Antibody design against a DUF1292 domain-containing protein

The target was a DUF1292 domain-containing protein from unclassified Bacillota: MDTIVLDDGIEYAIVREDVINGTEYTLFANVNDNSKICFRKTVIEDGEEYYIGLDSDKEFDLVSAHFTKSLLKEIDK

The starting antibody Fv, numbered sequentially along each chain, was: VH: QVQLVQSGAEVKKPGSSVKVSCKASGGTGNFYLIGWVRQAPGQGLEWMGVILFFNGATDYPQRFQGRVTITADESTATAYMELRSLRSDDTAVYYCAREAGPGLSVGAFAYWGQGTLVTVSS VL: DIQMTQSPSSLSASVGDRVTITCRASDMIDDYLNWYQHKPGEAPKLLIYSASKLQTGVPSRFSGSGSGTDFTLTINNLQPEDFATYYCQQSFDFPFSFGGGTKVEIK

Predicted complex (target, then binder):
Amino acid sequence: MDTIVLDDGIEYAIVREDVINGTEYTLFANVNDNSKICFRKTVIEDGEEYYIGLDSDKEFDLVSAHFTKSLLKEIDK
Amino acid sequence: QVQLVQSGAEVKKPGSSVKVSCKASGGTGNFYLIGWVRQAPGQGLEWMGVILFFNGATDYPQRFQGRVTITADESTATAYMELRSLRSDDTAVYYCAREAGPGLSVGAFAYWGQGTLVTVSS
Amino acid sequence: DIQMTQSPSSLSASVGDRVTITCRASDMIDDYLNWYQHKPGEAPKLLIYSASKLQTGVPSRFSGSGSGTDFTLTINNLQPEDFATYYCQQSFDFPFSFGGGTKVEIK
């Protein structure tokens, strides 16, 4: 299981990556409490990839609903 | 650490409903499944449904679809299972269970409540 | 829906024995197979997750193997506290499902 330390200084497991509406998002889970998650999106600047935070509550809702379906397969709510 | 405490035993009449609570303590995250499982006398374990605590998304086996409702209240860290139109063969011990979270293994339930006996008799 | 067929339904054994319990899935479930121990009056206890990974606090005399459709729980050097009913459970697809259980009784 791959891990990374994000800009908040916390170590996360990389749980899932997926493309939503042309943007790559990553679901992370805190290695010390796997029920604490966060999302980041990948942006490319000058040929370098970066993880940045989501821009709005609307983006958060879209991304969280997507990963909920992806992880929990066939939960339709 | 993570502990699940369920509401107490209940005696119900056929045709009524029951709502069992499951209060989680000892953790601070919310991205995990809570599942409800029952065991009738002389029977094995049976899934009743799951809820993702994070956003309230649910899934139910077809045999319980329409009779069972699982809900969660994030402010109190409590999940609920309501079973309606009770029949005598709904007499069972009802358990809530929690997974550790998606970073370990989805659907492996490491934490269990103590169980709630529901007796349905006329 | 994925059905789990567990065998045997019961067995008798003595302390110190090695026991083997099998579980077969009706469809491919890769390694999304978990094992639980259940004693009367107690909640179920997770033993093995992801087919072969030992849960924290579970004695190493318990082991799991298999992938795909055929899975095995093995208990080496059976102890008095191991007399219980054992269940496999798939977590590959909703709804999750349990095997029928295997009751391990004292001979």

All structures and changes in binding described here were predicted by computation, not measured.

Round 1 tried light-chain F94Y in CDR-L3, where the phenylalanine lay against target L72, K73 and I75. The replacement seemed inconsequential for predicted binding, and the starting design remained the current lead. Tyrosine kept those contacts and added a hydrogen bond to the target L72 backbone, which perhaps only repaid the cost of taking its hydroxyl out of water.

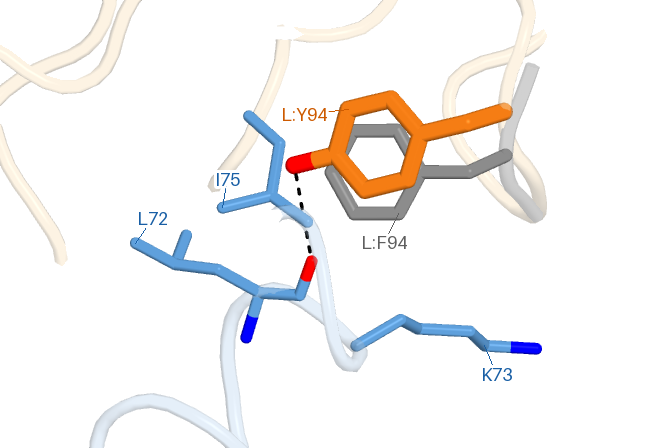
Light-chain F94Y is shown beside target L72, K73 and I75, with the old side chain gray, the new one orange and target residues blue. In every panel, a dashed line is a polar contact in that particular model; a bond that most other predictions lack is treated as absent in the text.

Round 2 combined heavy-chain F31L with light-chain D93Q. F31, in CDR-H1, paired its backbone with target S35 and packed against S35, I37 and L71, while D93 grazed target K73. With both replacements, the modelled complex seemed more loosely bound, and they were dropped. No reliable pose emerged. Leucine may have filled the hydrophobic patch less well than the ring, but its effect was not isolated.

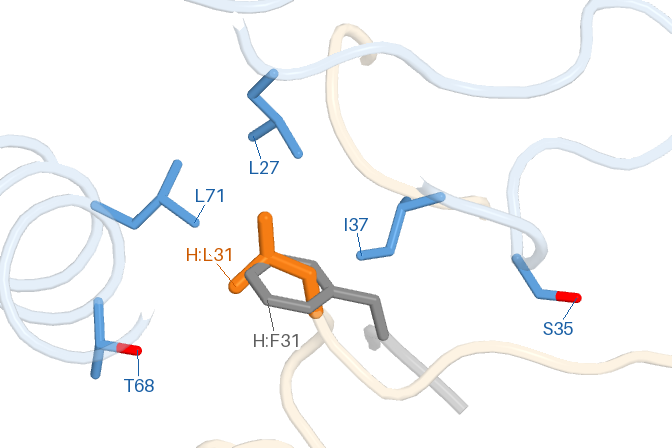
Heavy-chain F31L is shown with target L27, S35, I37, T68 and L71.

Round 3 paired heavy-chain L104Y with light-chain F92D. The old residues only brushed target N34 and K73, respectively. Carrying this pair, the predicted complex appeared less stable than the current lead, which stood. The variant could not be placed with confidence, and such faint original contacts did not explain the loss.

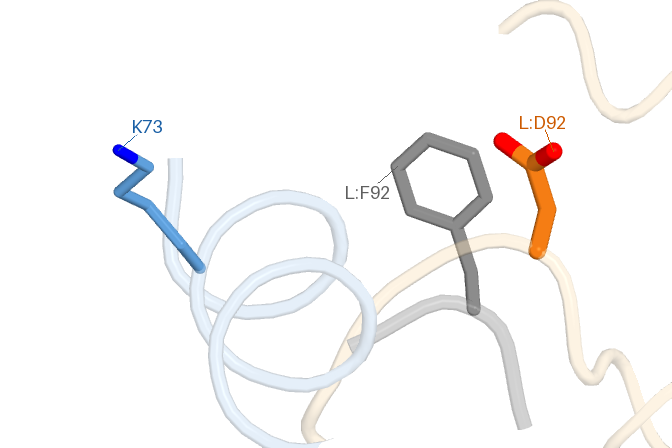
Light-chain F92D is shown beside target K73.

Round 4 tested heavy-chain F53H in CDR-H2, where phenylalanine had no lasting contact with the target. When it was introduced, predicted binding improved, and the variant became the current lead. Histidine made no steady contact either, but elsewhere heavy-chain T28 gained a backbone hydrogen bond to target D33, heavy-chain F31 reached target T68, and heavy-chain A100 paired its backbone with target S35. The benefit was probably indirect, with a smaller, more polar ring letting nearby loops settle.

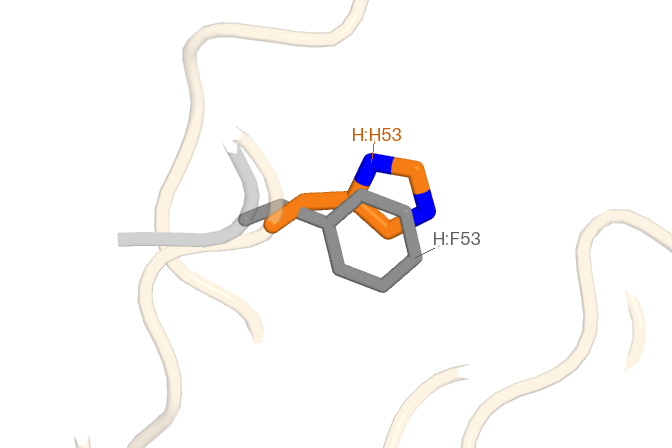
Heavy-chain F53H is shown with no target residue near enough to draw.

Round 5 tried heavy-chain T28K in CDR-H1. The threonine hydrogen-bonded to target K36 and, through its backbone, to target D33. In the current lead, this replacement seemed strongly unfavorable to predicted binding and was discarded. There was no dependable pose, but lysine plausibly removed a short hydrogen-bonding group while bringing a like charge toward target K36.

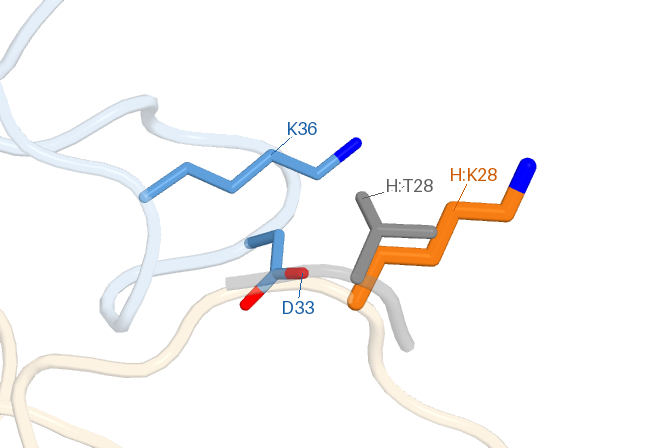
Heavy-chain T28K is shown with target D33 and K36.

Round 6 combined heavy-chain P102R with light-chain Y32E. The CDR-H3 proline rested on target I37, and the CDR-L1 tyrosine had no steady partner. With these replacements, the modelled complex seemed far more loosely bound, and neither was kept. Its geometry was uncertain. A long, charged arginine may have suited the surface near target I37 poorly, although the glutamate could also have been responsible.

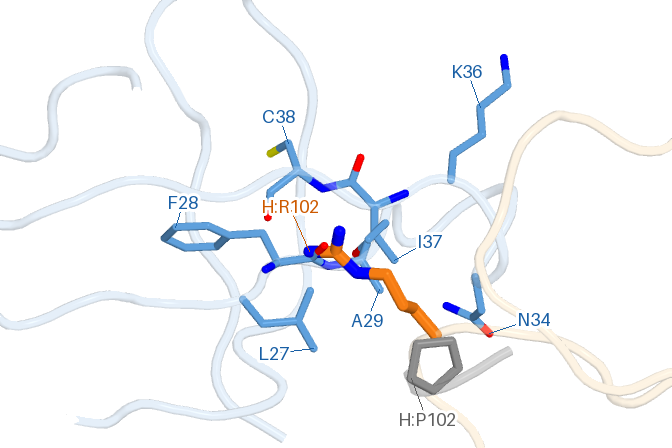
Heavy-chain P102R is overlaid on the earlier pose, among target residues including L27, N34, K36 and I37.

Round 7 paired heavy-chain P102G with light-chain F94N. The proline touched target I37, and the phenylalanine now packed only on target L72. Carrying both, the predicted complex appeared far more stable and became the current lead. Heavy-chain G102 formed a backbone-to-backbone hydrogen bond with target N34, heavy-chain L104 gained packing on target A13 and V15, and heavy-chain A57 reached target I75. Light-chain N94 only skimmed target L72, K73 and I75. Glycine has the backbone NH and flexibility that proline lacks, which may have let CDR-H3 fit closer, though neither replacement was tested alone.

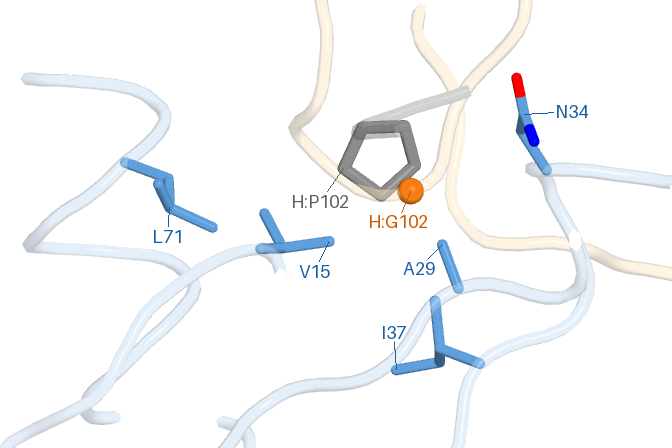
Heavy-chain P102G is shown with target V15, A29, N34, I37 and L71.

Round 8 made heavy-chain A57Q and D59V in CDR-H2. A57 lay against target I75 and D76, while D59 had no consistent contact. When the pair was introduced, predicted binding improved greatly, and both were carried forward. Q57 packed on target L72, and V59 took over target I75 and D76. Heavy-chain F31 and F54 gained contact with target T68, and heavy-chain L52 shifted from target L72 to L71. Valine plausibly offered a nonpolar surface to target I75 and removed a negative charge near D76, although the longer glutamine may have contributed too.

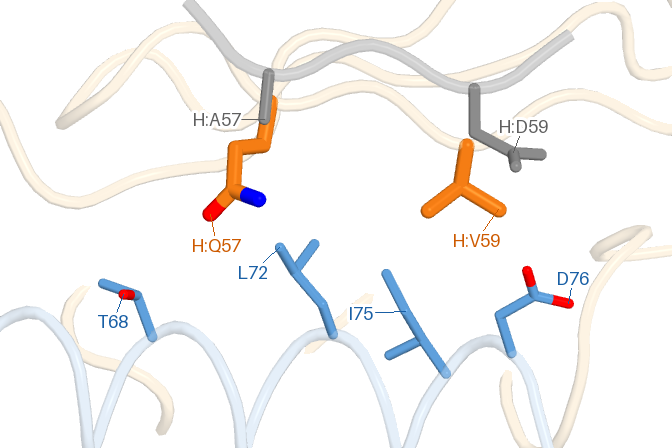
Heavy-chain A57Q and D59V are shown with target T68, L72, I75 and D76.

Round 9 tested heavy-chain N30Q, at a CDR-H1 residue whose backbone paired with target S35. The replacement seemed highly unfavorable to predicted binding and was not kept. Glutamine preserved the backbone bond, but heavy-chain F31 and F54 lost target T68, and heavy-chain L52 slid from target L71 back to L72. One extra methylene apparently disturbed the packing of other residues, and a new contact between heavy-chain Q57 and target I75 did not compensate.

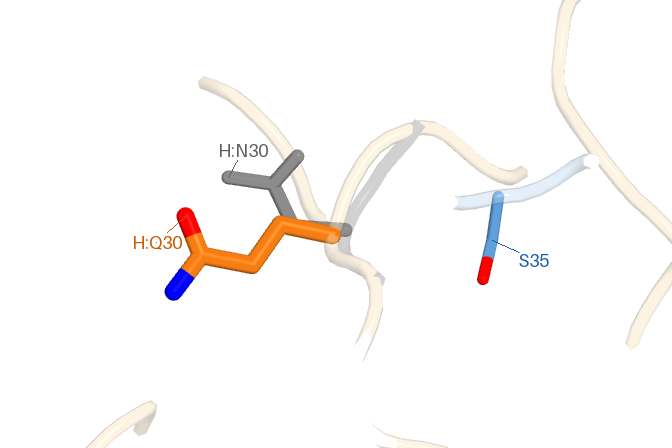
Heavy-chain N30Q is shown beside target S35.

Round 10 combined heavy-chain L33V and L104Y. L33 touched target I75, and L104 sat among target M1, A13, V15, A29 and N34. With this pair, the modelled complex seemed much more loosely bound, so the current lead stood. No trustworthy pose was obtained. Valine may have been too short to reach its partner, or tyrosine too bulky for a patch that accommodated leucine.

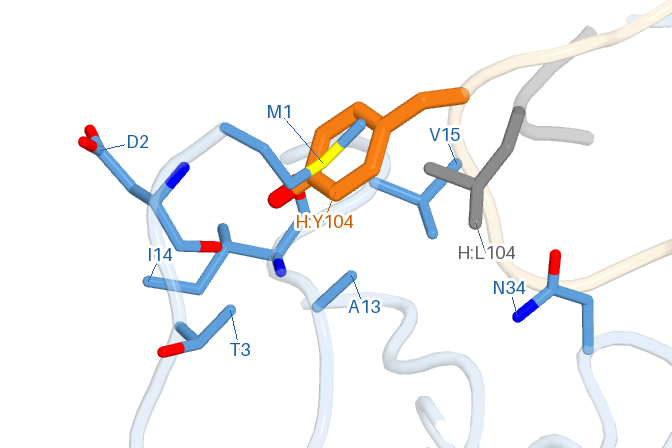
Heavy-chain L104Y is overlaid on the earlier pose, near target residues including M1, A13, V15 and N34.

Round 11 made heavy-chain T28Y and F31D. T28 hydrogen-bonded to target K36, while F31 paired with the target S35 backbone and packed on target I37, T68 and L71. Carrying these replacements, the predicted complex appeared far less stable than the current lead and was set aside. Its contacts could not be assigned. Burying aspartate against hydrophobic residues would probably be costly, and tyrosine may not have reproduced threonine's hydrogen bond.

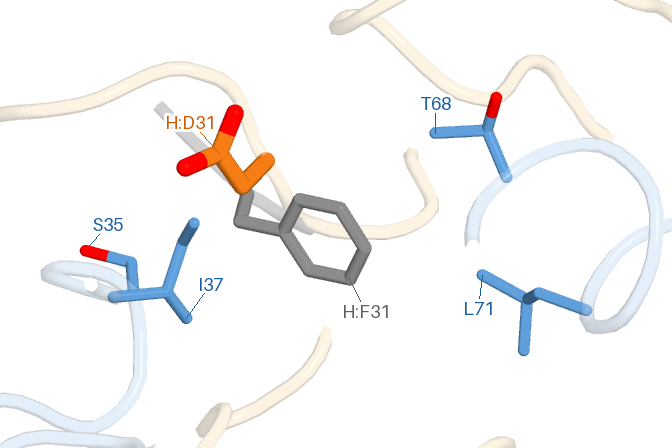
Heavy-chain F31D is overlaid on the earlier pose, with target S35, I37, T68 and L71.

Round 12 paired heavy-chain G29T and F54Y. The glycine backbone bonded to target S35, and the phenylalanine lay on the target's helical residues F60, S64 and T68. When both were introduced, predicted binding weakened sharply, and they were dropped. The pose was unresolved. Threonine might have restricted a backbone shape available to glycine, or the tyrosine hydroxyl might have crowded the helix.

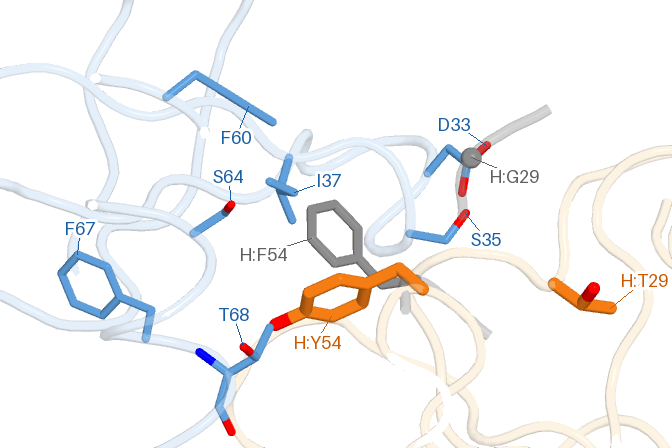
Heavy-chain F54Y and G29T are overlaid on the earlier pose, near target residues including S35, F60, S64 and T68.

Round 13 tried heavy-chain Y32N, where the CDR-H1 tyrosine leaned on target S35. This replacement seemed very unfavorable to predicted binding and was discarded. Although no reliable structure resulted, the single change suggested that the large ring mattered, perhaps by covering the backbone bonds around target S35 or by bracing its own loop.

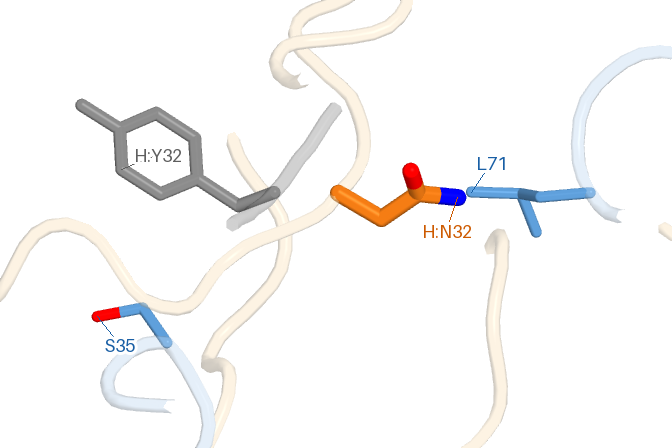
Heavy-chain Y32N is shown with target S35 and L71.

Round 14 combined heavy-chain F31L and G101Y. F31 still bonded to target S35 and packed on I37, T68 and L71, while G101 lightly touched target N34 and S35. With both, the modelled complex seemed far more loosely bound, and neither was retained. The binder had no well-defined placement. Tyrosine may have lacked room in CDR-H3, and this second loss involving F31L was consistent with a preference for the ring, without proving it.

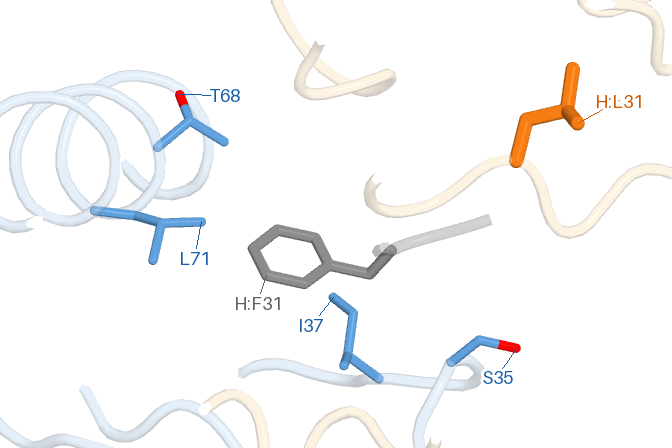
Heavy-chain F31L is shown with target S35, I37, T68 and L71.

Round 15 restored two starting residues through heavy-chain V59D and light-chain N94F. V59 packed on target I75 and D76. N94 by now paired its backbone with target I75, and both touched and hydrogen-bonded to target D76. Carrying the reversions, the predicted complex appeared much less stable than the current lead, which stood. D59 scarcely reached target I75, while F94 packed on target L72 and I75 without the hydrogen bonds. Heavy-chain F31 and L52 also lost target T68. At least one of the valine and asparagine therefore seemed important, probably for holding the target's C-terminal end.

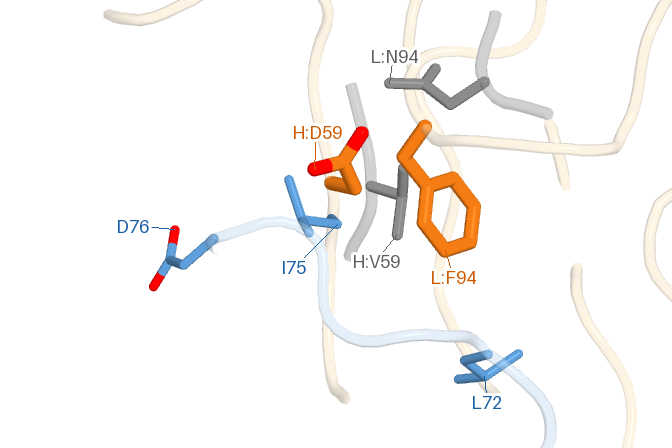
Light-chain N94F and heavy-chain V59D are shown with target L72, I75 and D76.

Round 16 paired heavy-chain G101S with light-chain N94L. The glycine grazed target N34 and S35, and the asparagine bonded to target I75 and D76. When these were introduced, predicted binding weakened greatly, and both were dropped. No clear pose emerged. Leucine could not supply asparagine's side-chain hydrogen bond, and even serine may have strained or crowded CDR-H3, but the two effects were not separated.

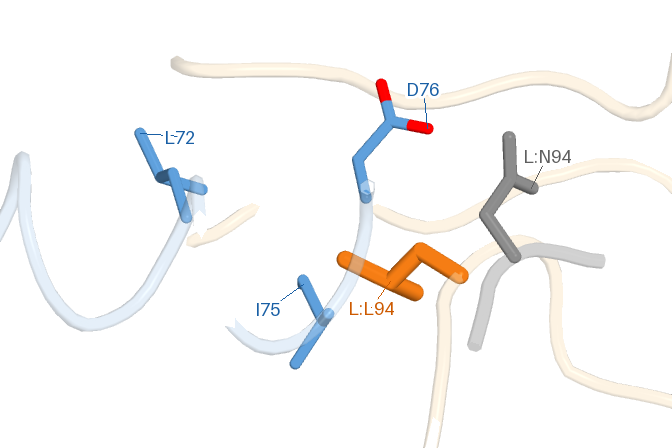
Light-chain N94L is overlaid on the earlier pose, with target L72, I75 and D76.

The best design overall came from round 8 and was predicted to bind far better than the start. It carried heavy-chain F53H, A57Q, D59V and P102G, with light-chain F94N: VH: QVQLVQSGAEVKKPGSSVKVSCKASGGTGNFYLIGWVRQAPGQGLEWMGVILHFNGQTVYPQRFQGRVTITADESTATAYMELRSLRSDDTAVYYCAREAGGGLSVGAFAYWGQGTLVTVSS VL: DIQMTQSPSSLSASVGDRVTITCRASDMIDDYLNWYQHKPGEAPKLLIYSASKLQTGVPSRFSGSGSGTDFTLTINNLQPEDFATYYCQQSFDNPFSFGGGTKVEIK

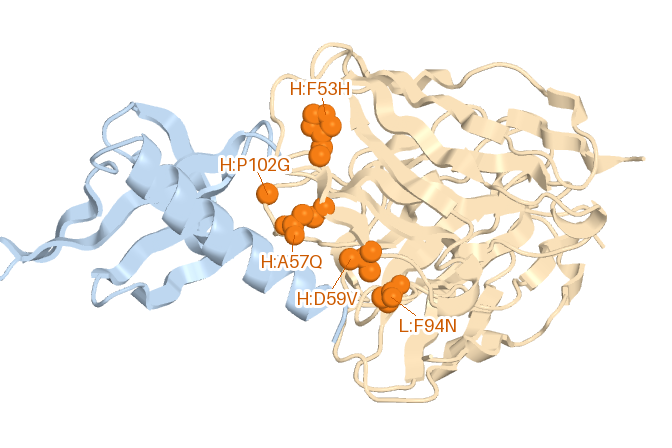
The whole final complex is shown with the target pale blue, the binder pale orange and side chains that differ from the start as orange spheres.

Taken together, the predictions favored a binder that met the target's N34 and S35 loop with backbone hydrogen bonds, supplied by heavy-chain G29, N30, F31, A100 and G102. Around these, they favored a short hydrogen-bonding side chain at heavy-chain T28, asparagine over glutamine at N30, an aromatic ring at Y32, and small, flexible residues at G101 and G102. They also favored nonpolar packing, with heavy-chain F31 on target I37 and L71, heavy-chain L52 and F54 along the helix around target T68, and heavy-chain L104 on target A13 and V15. Heavy-chain H53 appeared to help indirectly.

At the target's C-terminal end, the predictions favored mixed chemistry: heavy-chain Q57 against target L72, nonpolar heavy-chain L33 and V59 against target I75, and polar light-chain N94 bonding to target I75 and D76. They argued against positive charge near target K36, aspartate at heavy-chain positions 31 or 59, added bulk in CDR-H3, and smaller residues in place of the CDR-H1 rings. Of these preferences, those at heavy-chain positions 28, 30, 32 and 53 rested on single replacements, while the others were inferred from paired changes or modelled contacts.